The binder covers a largely helical surface on the target, an Mga helix-turn-helix domain-containing protein from Eubacteriales, together with the loops that join those helices. The sequence used may be one domain of a longer protein.

Target sequence: MTDKNLLMYYMAKKNLNNNGLARVLGISVSSLYRKKSGISDFTRNEIQSIKKELDLNGEEVMRIFFN

The binder is a nanobody of 126 residues, numbered here sequentially along the chain rather than by an antibody scheme.

Starting binder sequence: EVQLVESGGGLVQAGDSLRLSCTASGRTVSKLIVAWFRQAPGKEREFVSVILLSLGLKDYADSVRGRFSISADSAKNTVYLQMNSLKPEDTAVYYCAVFYDLSSSGDPPYGGNLHWGQGTQVTVSS

Folding the sequences together gives this model.
Amino acid sequence: MTDKNLLMYYMAKKNLNNNGLARVLGISVSSLYRKKSGISDFTRNEIQSIKKELDLNGEEVMRIFFN
Amino acid sequence: EVQLVESGGGLVQAGDSLRLSCTASGRTVSKLIVAWFRQAPGKEREFVSVILLSLGLKDYADSVRGRFSISADSAKNTVYLQMNSLKPEDTAVYYCAVFYDLSSSGDPPYGGNLHWGQGTQVTVSS
């Protein structure tokens, strides 16, 4: 499950808002909101893109997406 | 809507301390992600520090780690940046910013989750 607040904490460190993240992932802002809220899941490719954009290590990825 | 007011900037000498304040209205800081950024003349805005009080998380840029500390006073709805051992290279306009979602699901599609204060100037002379 995605920890929305922890994801946003790492986004803040990179000065990345929801519009910016949606652009990185190639999805709509509405789709991003549903994924952050747990209504739908991030795909593996989306998680890898987030890891790269936010400069996350494996432990941080596990805390955000596999809690 | 969130409103942010930074204060506490000024002119100081190298080695001095300053405490910056970011007072929020419209939302409680205990439920926000609050960050400090700075922008020196001719440079891009860079990350300084972040706090997420509800999860007990804080972090700092490497350039300020050990010298700056971030804290919050929920009663005053204010986030502080204590800046010790200031150096001329810390000279910049310091901005606070908030990152938040407006609801647990379906955030407004046109509202960003990022809001900036107006900034406060910090000048450190040698």
């Amino acid at each position: 499950m995605t920890d929305k607040n922890l994801l946003m904490y790492y986004m803040a460190k990179k000065n990345l808002n929801n519009n910016g993240l949606a652009r990185v992932l190639g999805i709509s802002v509405s789709s991003l909101y549903r994924k952050k809220s747990g209504i739908s899941d991030f795909t593996r490719n989306e998680i890898q893109s987030i890891k790269k954009e936010l400069d996350l290590n494996g432990e941080e990825v596990m805390r955000i997406f596999f809690n | 809507e969130v409103q942010l007011v930074e204060s506490g900037g000024g002119l100081v000498q190298a080695g001095d301390s300053l405490r910056l304040s970011c007072t929020a209205s419209g939302r409680t800081v205990s439920k926000l992600i609050v960050a400090w950024f700075r922008q020196a003349p001719g440079k891009e805005r860079e990350f300084v520090s972040v706090i997420l009080l509800s999860l007990g998380l804080k972090d700092y840029a490497d350039s300020v780690r050990g010298r700056f500390s971030i804290s919050a006073d929920s009663a005053k709805n204010t986030v502080y940046l204590q800046m010790n051992s200031l150096k001329p290279e810390d000279t910049a306009v310091y901005y606070c910013a908030v990152f938040y979602d407006l609801s647990s699901s379906g955030d407004p599609p046109y509202g960003g989750n990022l809001h900036w204060g107006q900034g406060t100037q910090v000048t450190v002379s040698s």

The covered surface mixed three kinds of chemistry. M8, Y9 and A12 offered a greasy helical face, K4, K13 and K36 brought positive charge, and N15 to N18 formed a polar loop. On the starting binder, I33, L52 and L57 met the greasy face, D59 and D101 paired with the lysines, and N113 reached the loop. Every structure and every outcome below was computed by a prediction model, and none has been tested at the bench.

The first step was the substitution I33F, in CDR1. I33 sat against the target's M8 and Y9. The predicted outcome of I33F for engagement of the target was a large loss, and the parent sequence stayed as it was. The model no longer placed the complex with confidence, so no new contacts could be read. The likely reason is size: phenylalanine is bulkier than isoleucine, and the space beside M8 and Y9 may not admit it.

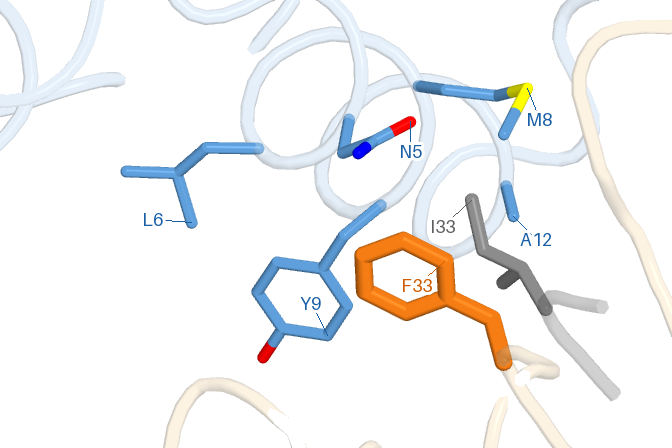
Close-up of I33F, with the old side chain in gray, the new one in orange and the target's M8, Y9, N5, L6 and A12 in blue. Throughout, dashed lines are the polar contacts of just the one model drawn; the text counts only contacts that most of the models share.

The next step joined two CDR3 substitutions, G106L/D107W. G106 came only marginally near the target's S37, while D107 lay against Y33. Should G106L/D107W be adopted, the target is predicted to be held more weakly, so the parent sequence was kept. Neither new side chain held a lasting contact, although the binder's S103 gained a hydrogen bond to K4. The lost contact with Y33 may have contributed, but the two substitutions were not separated.

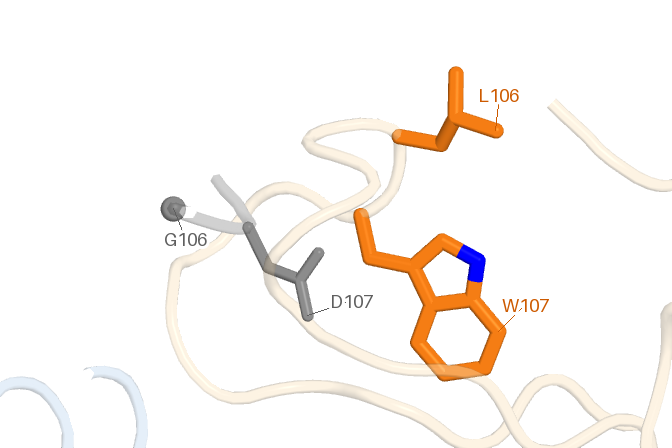
Close-up of G106L/D107W, with the old binder laid onto the new pose and no target residue close enough to be drawn.

Then came L57F/D101F, one change in CDR2 and one in CDR3. L57 rested on the target's Y9. D101 touched K4 and M8 and formed salt bridges with K4 and K36. The L57F/D101F variant, set against the parent sequence, was predicted to be a much weaker binder of the target, and it was not carried forward. The pose was too uncertain to show what either phenylalanine did. Phenylalanine has no charge to offer two lysines, which probably mattered, though L57F may share the blame.

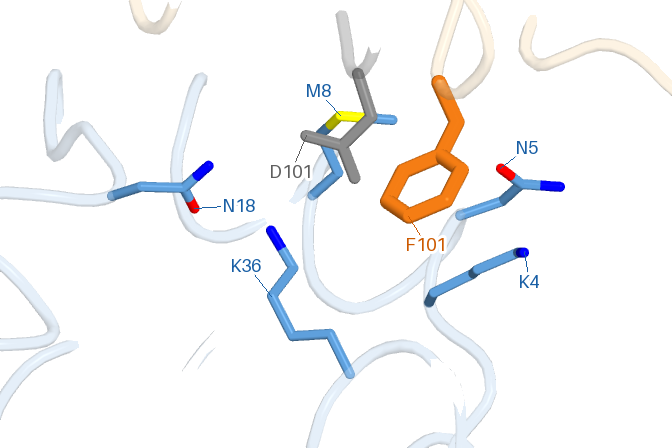
Close-up of D101F, with the target's K4, M8, K36, N5 and N18.

The following step was F99W/Y110R, both in CDR3. F99 lay on the target's A12, and Y110 had no lasting contact. The thing to know about F99W/Y110R is that it was predicted to strengthen the interaction with the target, and it became the new parent sequence. W99 touched A12 and N15, and its side chain hydrogen-bonded to the backbone of L16. R110 still touched nothing steadily, and N113 lost its contact with M8. Tryptophan can form a hydrogen bond that phenylalanine cannot, a plausible source of the gain, but Y110R came with it and was not tested alone.

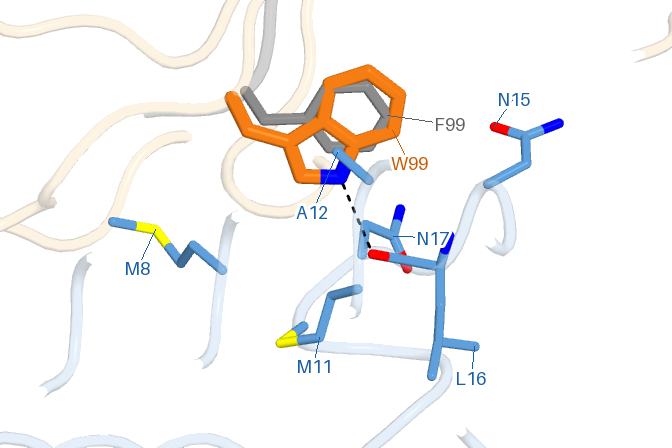
Close-up of F99W, with the target's A12, N15, L16, M8, M11 and N17.

T28P, in CDR1, was tried next. T28 had no steady contact with the target. Against the target, the T28P variant was predicted to perform better than the parent sequence, and it was carried forward. P28 made no steady contact either. Elsewhere, N113 gained a hydrogen bond to the target's N18, but the contacts do not show how a change at position 28 would bring that about.

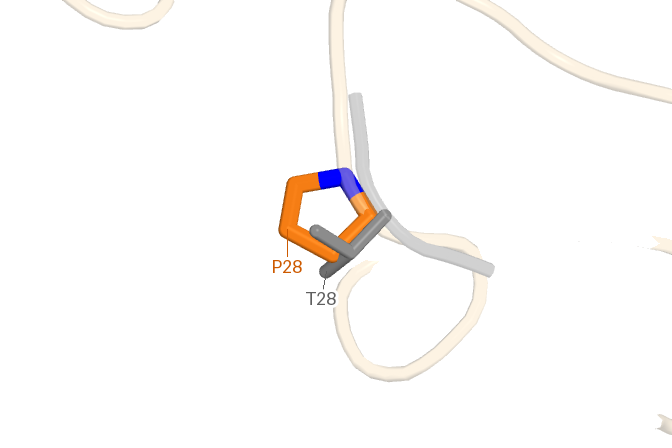
Close-up of T28P, with no target residue close enough to be drawn.

The next step was L114V, near the end of CDR3, where L114 lay against the target's N17. With L114V in place, the binder was predicted to outbind its parent sequence, and the substitution was kept. V114 still touched N17. W99 added a contact with L16, while N113 gave up its hydrogen bond to N18. With one contact gained and another lost, the interface does not clearly explain the gain.

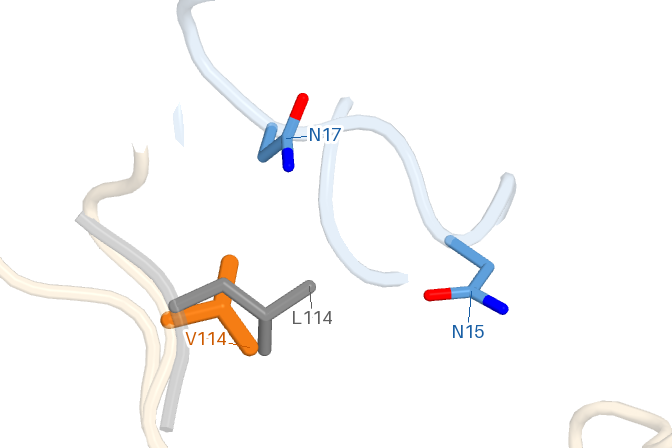
Close-up of L114V, with the target's N17 and N15.

W99F then put phenylalanine back at position 99. W99 was touching the target's M8, A12, N15 and L16, with its side chain hydrogen-bonded to the backbone of L16. The predicted outcome of W99F for engagement of the target was a loss, and W99 stayed. F99 kept M8 and A12 but lost N15, L16 and the hydrogen bond. As the only change in this step, it suggests that the tryptophan's extra reach and polar group were useful in this parent sequence.

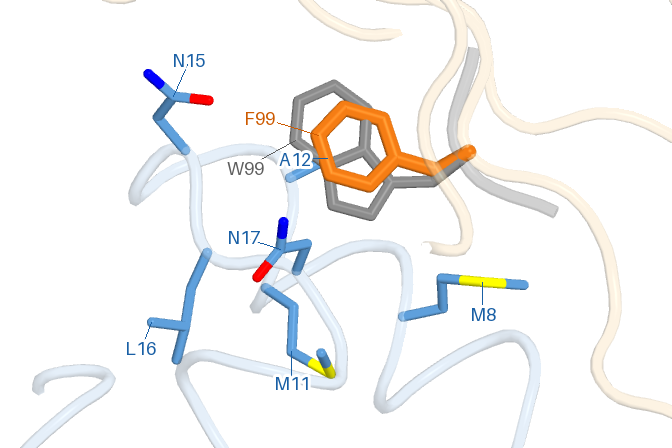
Close-up of W99F, with the target's M8, A12, N15, L16, M11 and N17.

The next step paired I33F with K58Y, in CDR2. I33 now touched the target's N5, M8 and Y9, and K58 made a hydrogen bond to Y9 through its own backbone. Should I33F/K58Y be adopted, the predictions have the target held far more weakly, so the parent sequence did not change. Neither new residue could be placed reliably. The bulk of phenylalanine at position 33 is again a reasonable suspect, though this pair alone cannot exclude K58Y.

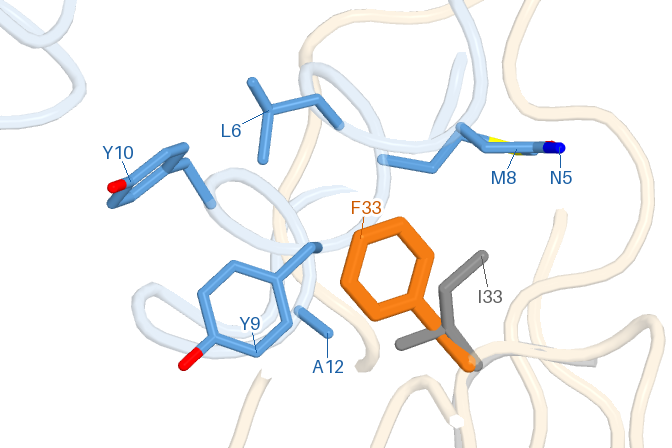
Close-up of I33F, laid onto the earlier design's pose, with the target's M8, Y9, N5, L6, Y10 and A12.

Position 33 came up again in I33V/Y100A. I33 touched the target's N5, M8 and Y9, and Y100, in CDR3, only grazed M8. The I33V/Y100A variant, set against the parent sequence, was predicted to be a stronger binder of the target, and it became the new parent. V33 kept M8 and Y9 but not N5, and A100 still only grazed M8. W99 added M11 and N113 regained a hydrogen bond to N18, while W116 lost N15. Two smaller side chains may have let the neighboring residues settle better, but the step does not say which one mattered.

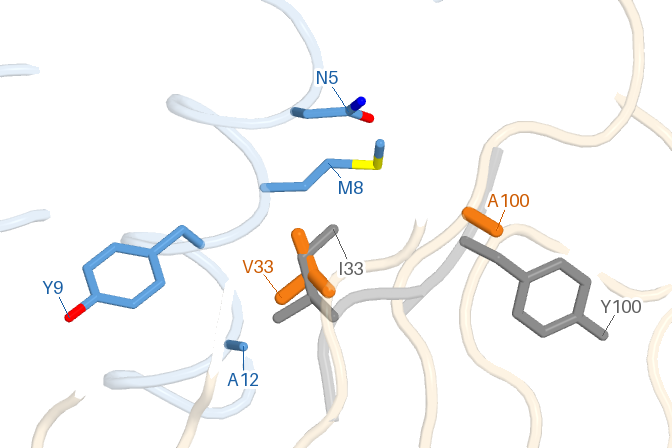
Close-up of I33V/Y100A, with the target's M8, Y9, N5 and A12.

P108L, in CDR3, followed. P108 lay against the target's V29, S30 and Y33. The thing to know about P108L is that it was predicted to leave the interaction with the target about as it was, and P108 was retained. L108 kept only Y33. The contacts with V29 and S30 therefore seem to add little.

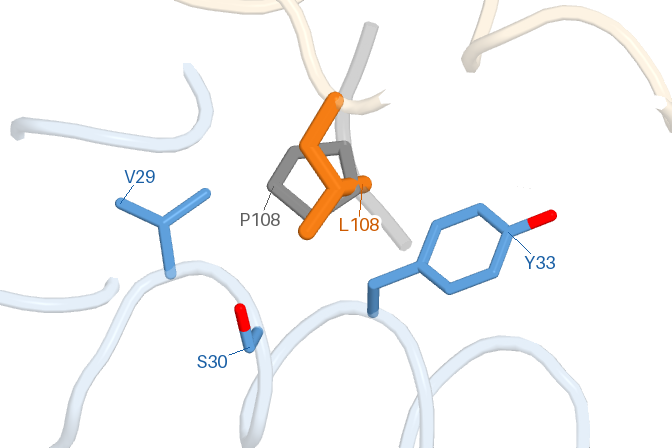
Close-up of P108L, with the target's Y33, V29 and S30.

The next substitution was L55P, in CDR2, where L55 touched the target's L6. Against the target, the L55P variant was predicted to perform on par with the parent sequence, which was left unchanged. P55 made no steady contact, but nearby L52 took up L6. That greasy contact may have made up for the one lost.

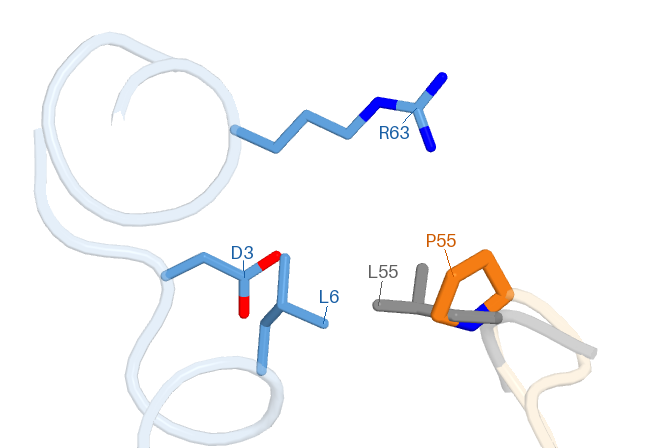
Close-up of L55P, with the target's L6, D3 and R63.

P108A returned to the residue lying against the target's V29, S30 and Y33. With P108A in place, the binder was predicted to match the parent sequence, and P108 was again kept. A108 made only faint contact with the same three residues. The small alanine has less surface to offer, yet the predicted binding did not appear to depend on it.

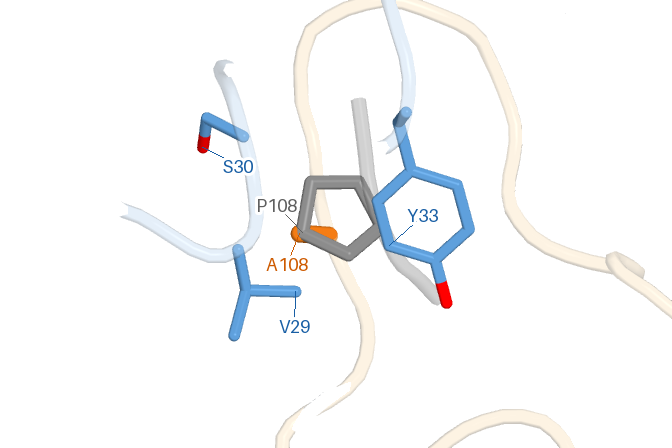
Close-up of P108A, with the target's V29, S30 and Y33.

Two CDR2 residues changed together in L55I/D59S. L55 touched the target's L6, and D59 touched K13 and formed a salt bridge with it. The predicted outcome of L55I/D59S for engagement of the target was essentially no change, and the pair was not adopted. I55 only skimmed L6 and R63, while L52 took up L6. S59 lost the salt bridge but stayed against K13, with hydrogen bonds to K13 and Y9 and another to Y9 from its own backbone. Serine's polar group may have stood in for the lost charge.

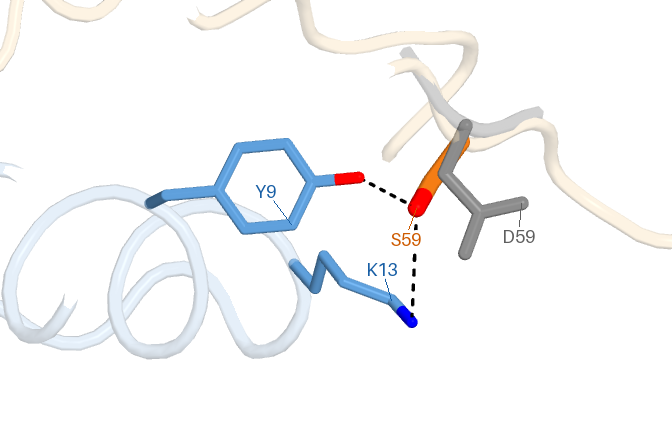
Close-up of D59S, with the target's K13 and Y9.

L57W/D101W was next. L57 lay on the target's Y9. D101 touched K4 and Y33, hydrogen-bonded to N18 and formed a salt bridge with K36. Should L57W/D101W be adopted, the target is expected to be held far more weakly, and the parent sequence stood. No dependable pose emerged for either tryptophan. The loss of negative charge beside K36 is a likely factor, but added bulk at position 57 could be another.

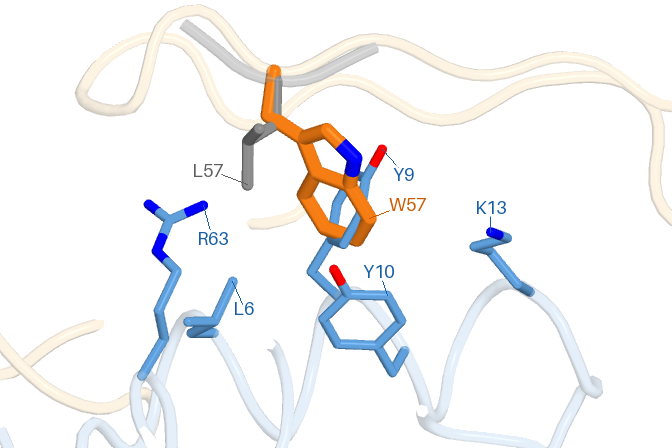
Close-up of L57W, laid onto the earlier design's pose, with the target's Y9, L6, Y10, K13 and R63.

K58Y was then tried by itself. K58 hydrogen-bonded to the target's Y9 through its backbone. The K58Y variant, set against the parent sequence, was predicted to be an equivalent binder of the target, so K58 remained. Y58 made the same backbone hydrogen bond. Because the backbone supplies that bond, the side chain probably has little say in it.

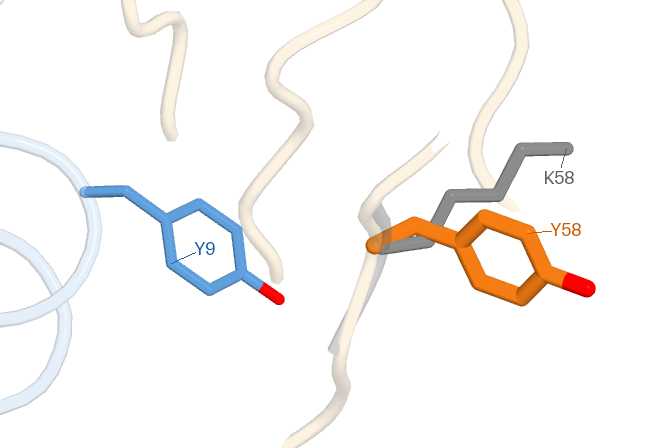
Close-up of K58Y, with the target's Y9.

The next step was K31T/W99F. K31, in CDR1, barely reached the target's N5. W99 touched M8, M11, A12, N15 and L16 and hydrogen-bonded to the backbone of L16. The thing to know about K31T/W99F is that it was predicted to leave the interaction with the target about equal, and it was not carried forward. F99 kept only M8 and A12, and D101 lost K4. In exchange, the backbones of T31 and R45 hydrogen-bonded to N5 and N15, and F47 touched A12. These gains may have offset the loss of the tryptophan's contacts.

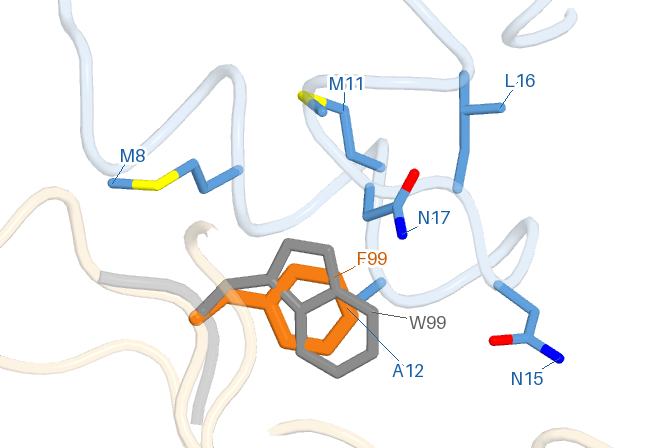
Close-up of W99F, with the target's M8, A12, N15, L16, M11 and N17.

I51L/K58W changed two CDR2 residues. I51 came only marginally near the target's Y9, and K58 held Y9 by its backbone hydrogen bond. Against the target, the I51L/K58W variant was predicted to perform on par with the parent sequence, which was kept. L51 had no steady contact, and W58 preserved the backbone bond. That fits a position where the side chain matters little.

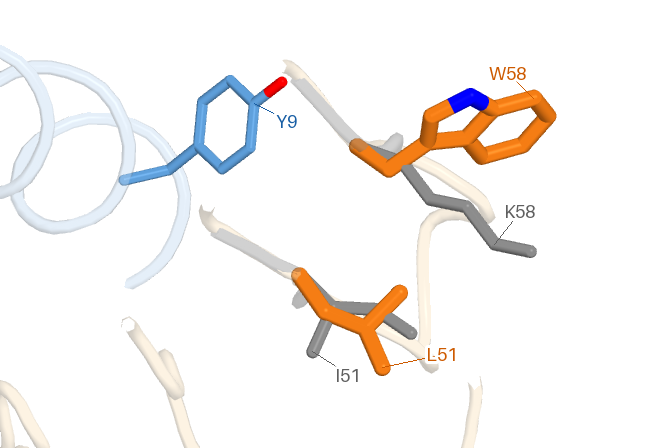
Close-up of I51L/K58W, with the target's Y9.

P108A was also tried together with G112S, as P108A/G112S in CDR3. P108 touched the target's V29, S30 and Y33, and G112 only brushed Y33. With P108A/G112S in place, the binder was predicted to match the parent sequence, and neither substitution was adopted. A108 lost steady contact, and S112 lightly touched N17 and N19. The backbone of G111 gained hydrogen bonds to the backbones of N18 and N19, which may have balanced the loss.

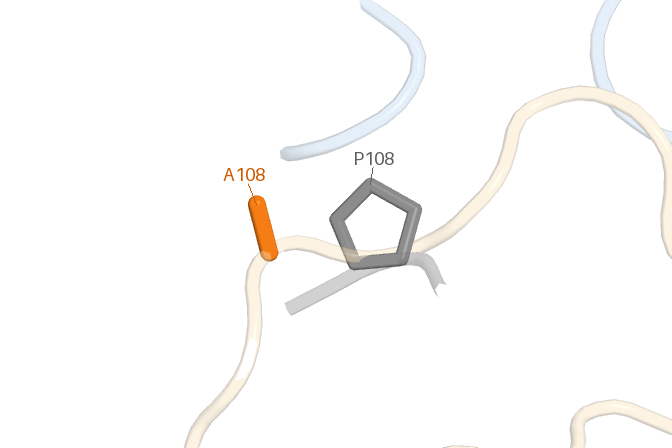
Close-up of P108A, with the old binder laid onto the new pose and no target residue close enough to be drawn.

The best design overall was therefore the parent sequence set by I33V/Y100A. It carries T28P, I33V, F99W, Y100A, Y110R and L114V, and it was predicted to bind far better than the starting design.

Final binder sequence: EVQLVESGGGLVQAGDSLRLSCTASGRPVSKLVVAWFRQAPGKEREFVSVILLSLGLKDYADSVRGRFSISADSAKNTVYLQMNSLKPEDTAVYYCAVWADLSSSGDPPRGGNVHWGQGTQVTVSS

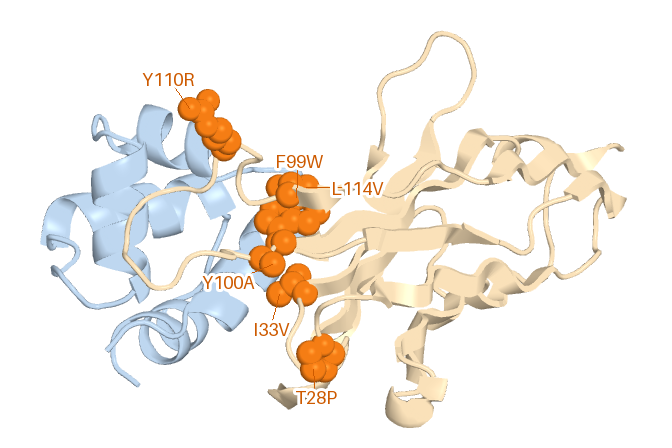
The whole final complex, with the target in pale blue, the binder in pale orange and the side chains that differ from the start as orange spheres.

What the predictions favor is a compact greasy center flanked by well-placed polar groups. Position 33 wants a branched aliphatic side chain against M8 and Y9: valine was present in a gain, while phenylalanine accompanied a large loss both alone and in a pair. Position 99 favors tryptophan, which covers M8 to L16 and hydrogen-bonds to the loop, although phenylalanine held level once K31T came with it. Aspartate at 101 suits K36 and N18, and leucine at 57 suits Y9. Aromatic replacements there were costly, but the two positions always changed together, so their shares are unknown. N113 reaches N18 and was never varied, so keeping it is simply the cautious choice.

Other positions look more forgiving. Position 58 works through its backbone, 108 accepted leucine or alanine, and 55 accepted proline. Serine at 59 was tolerated alongside L55I. T28P and L114V each helped alone for reasons the contacts leave unclear, and Y110R and Y100A were never isolated. Above all, the predictions advise against a bulky aromatic at 33 and against giving up the negative charge at 101 without a test of that change on its own.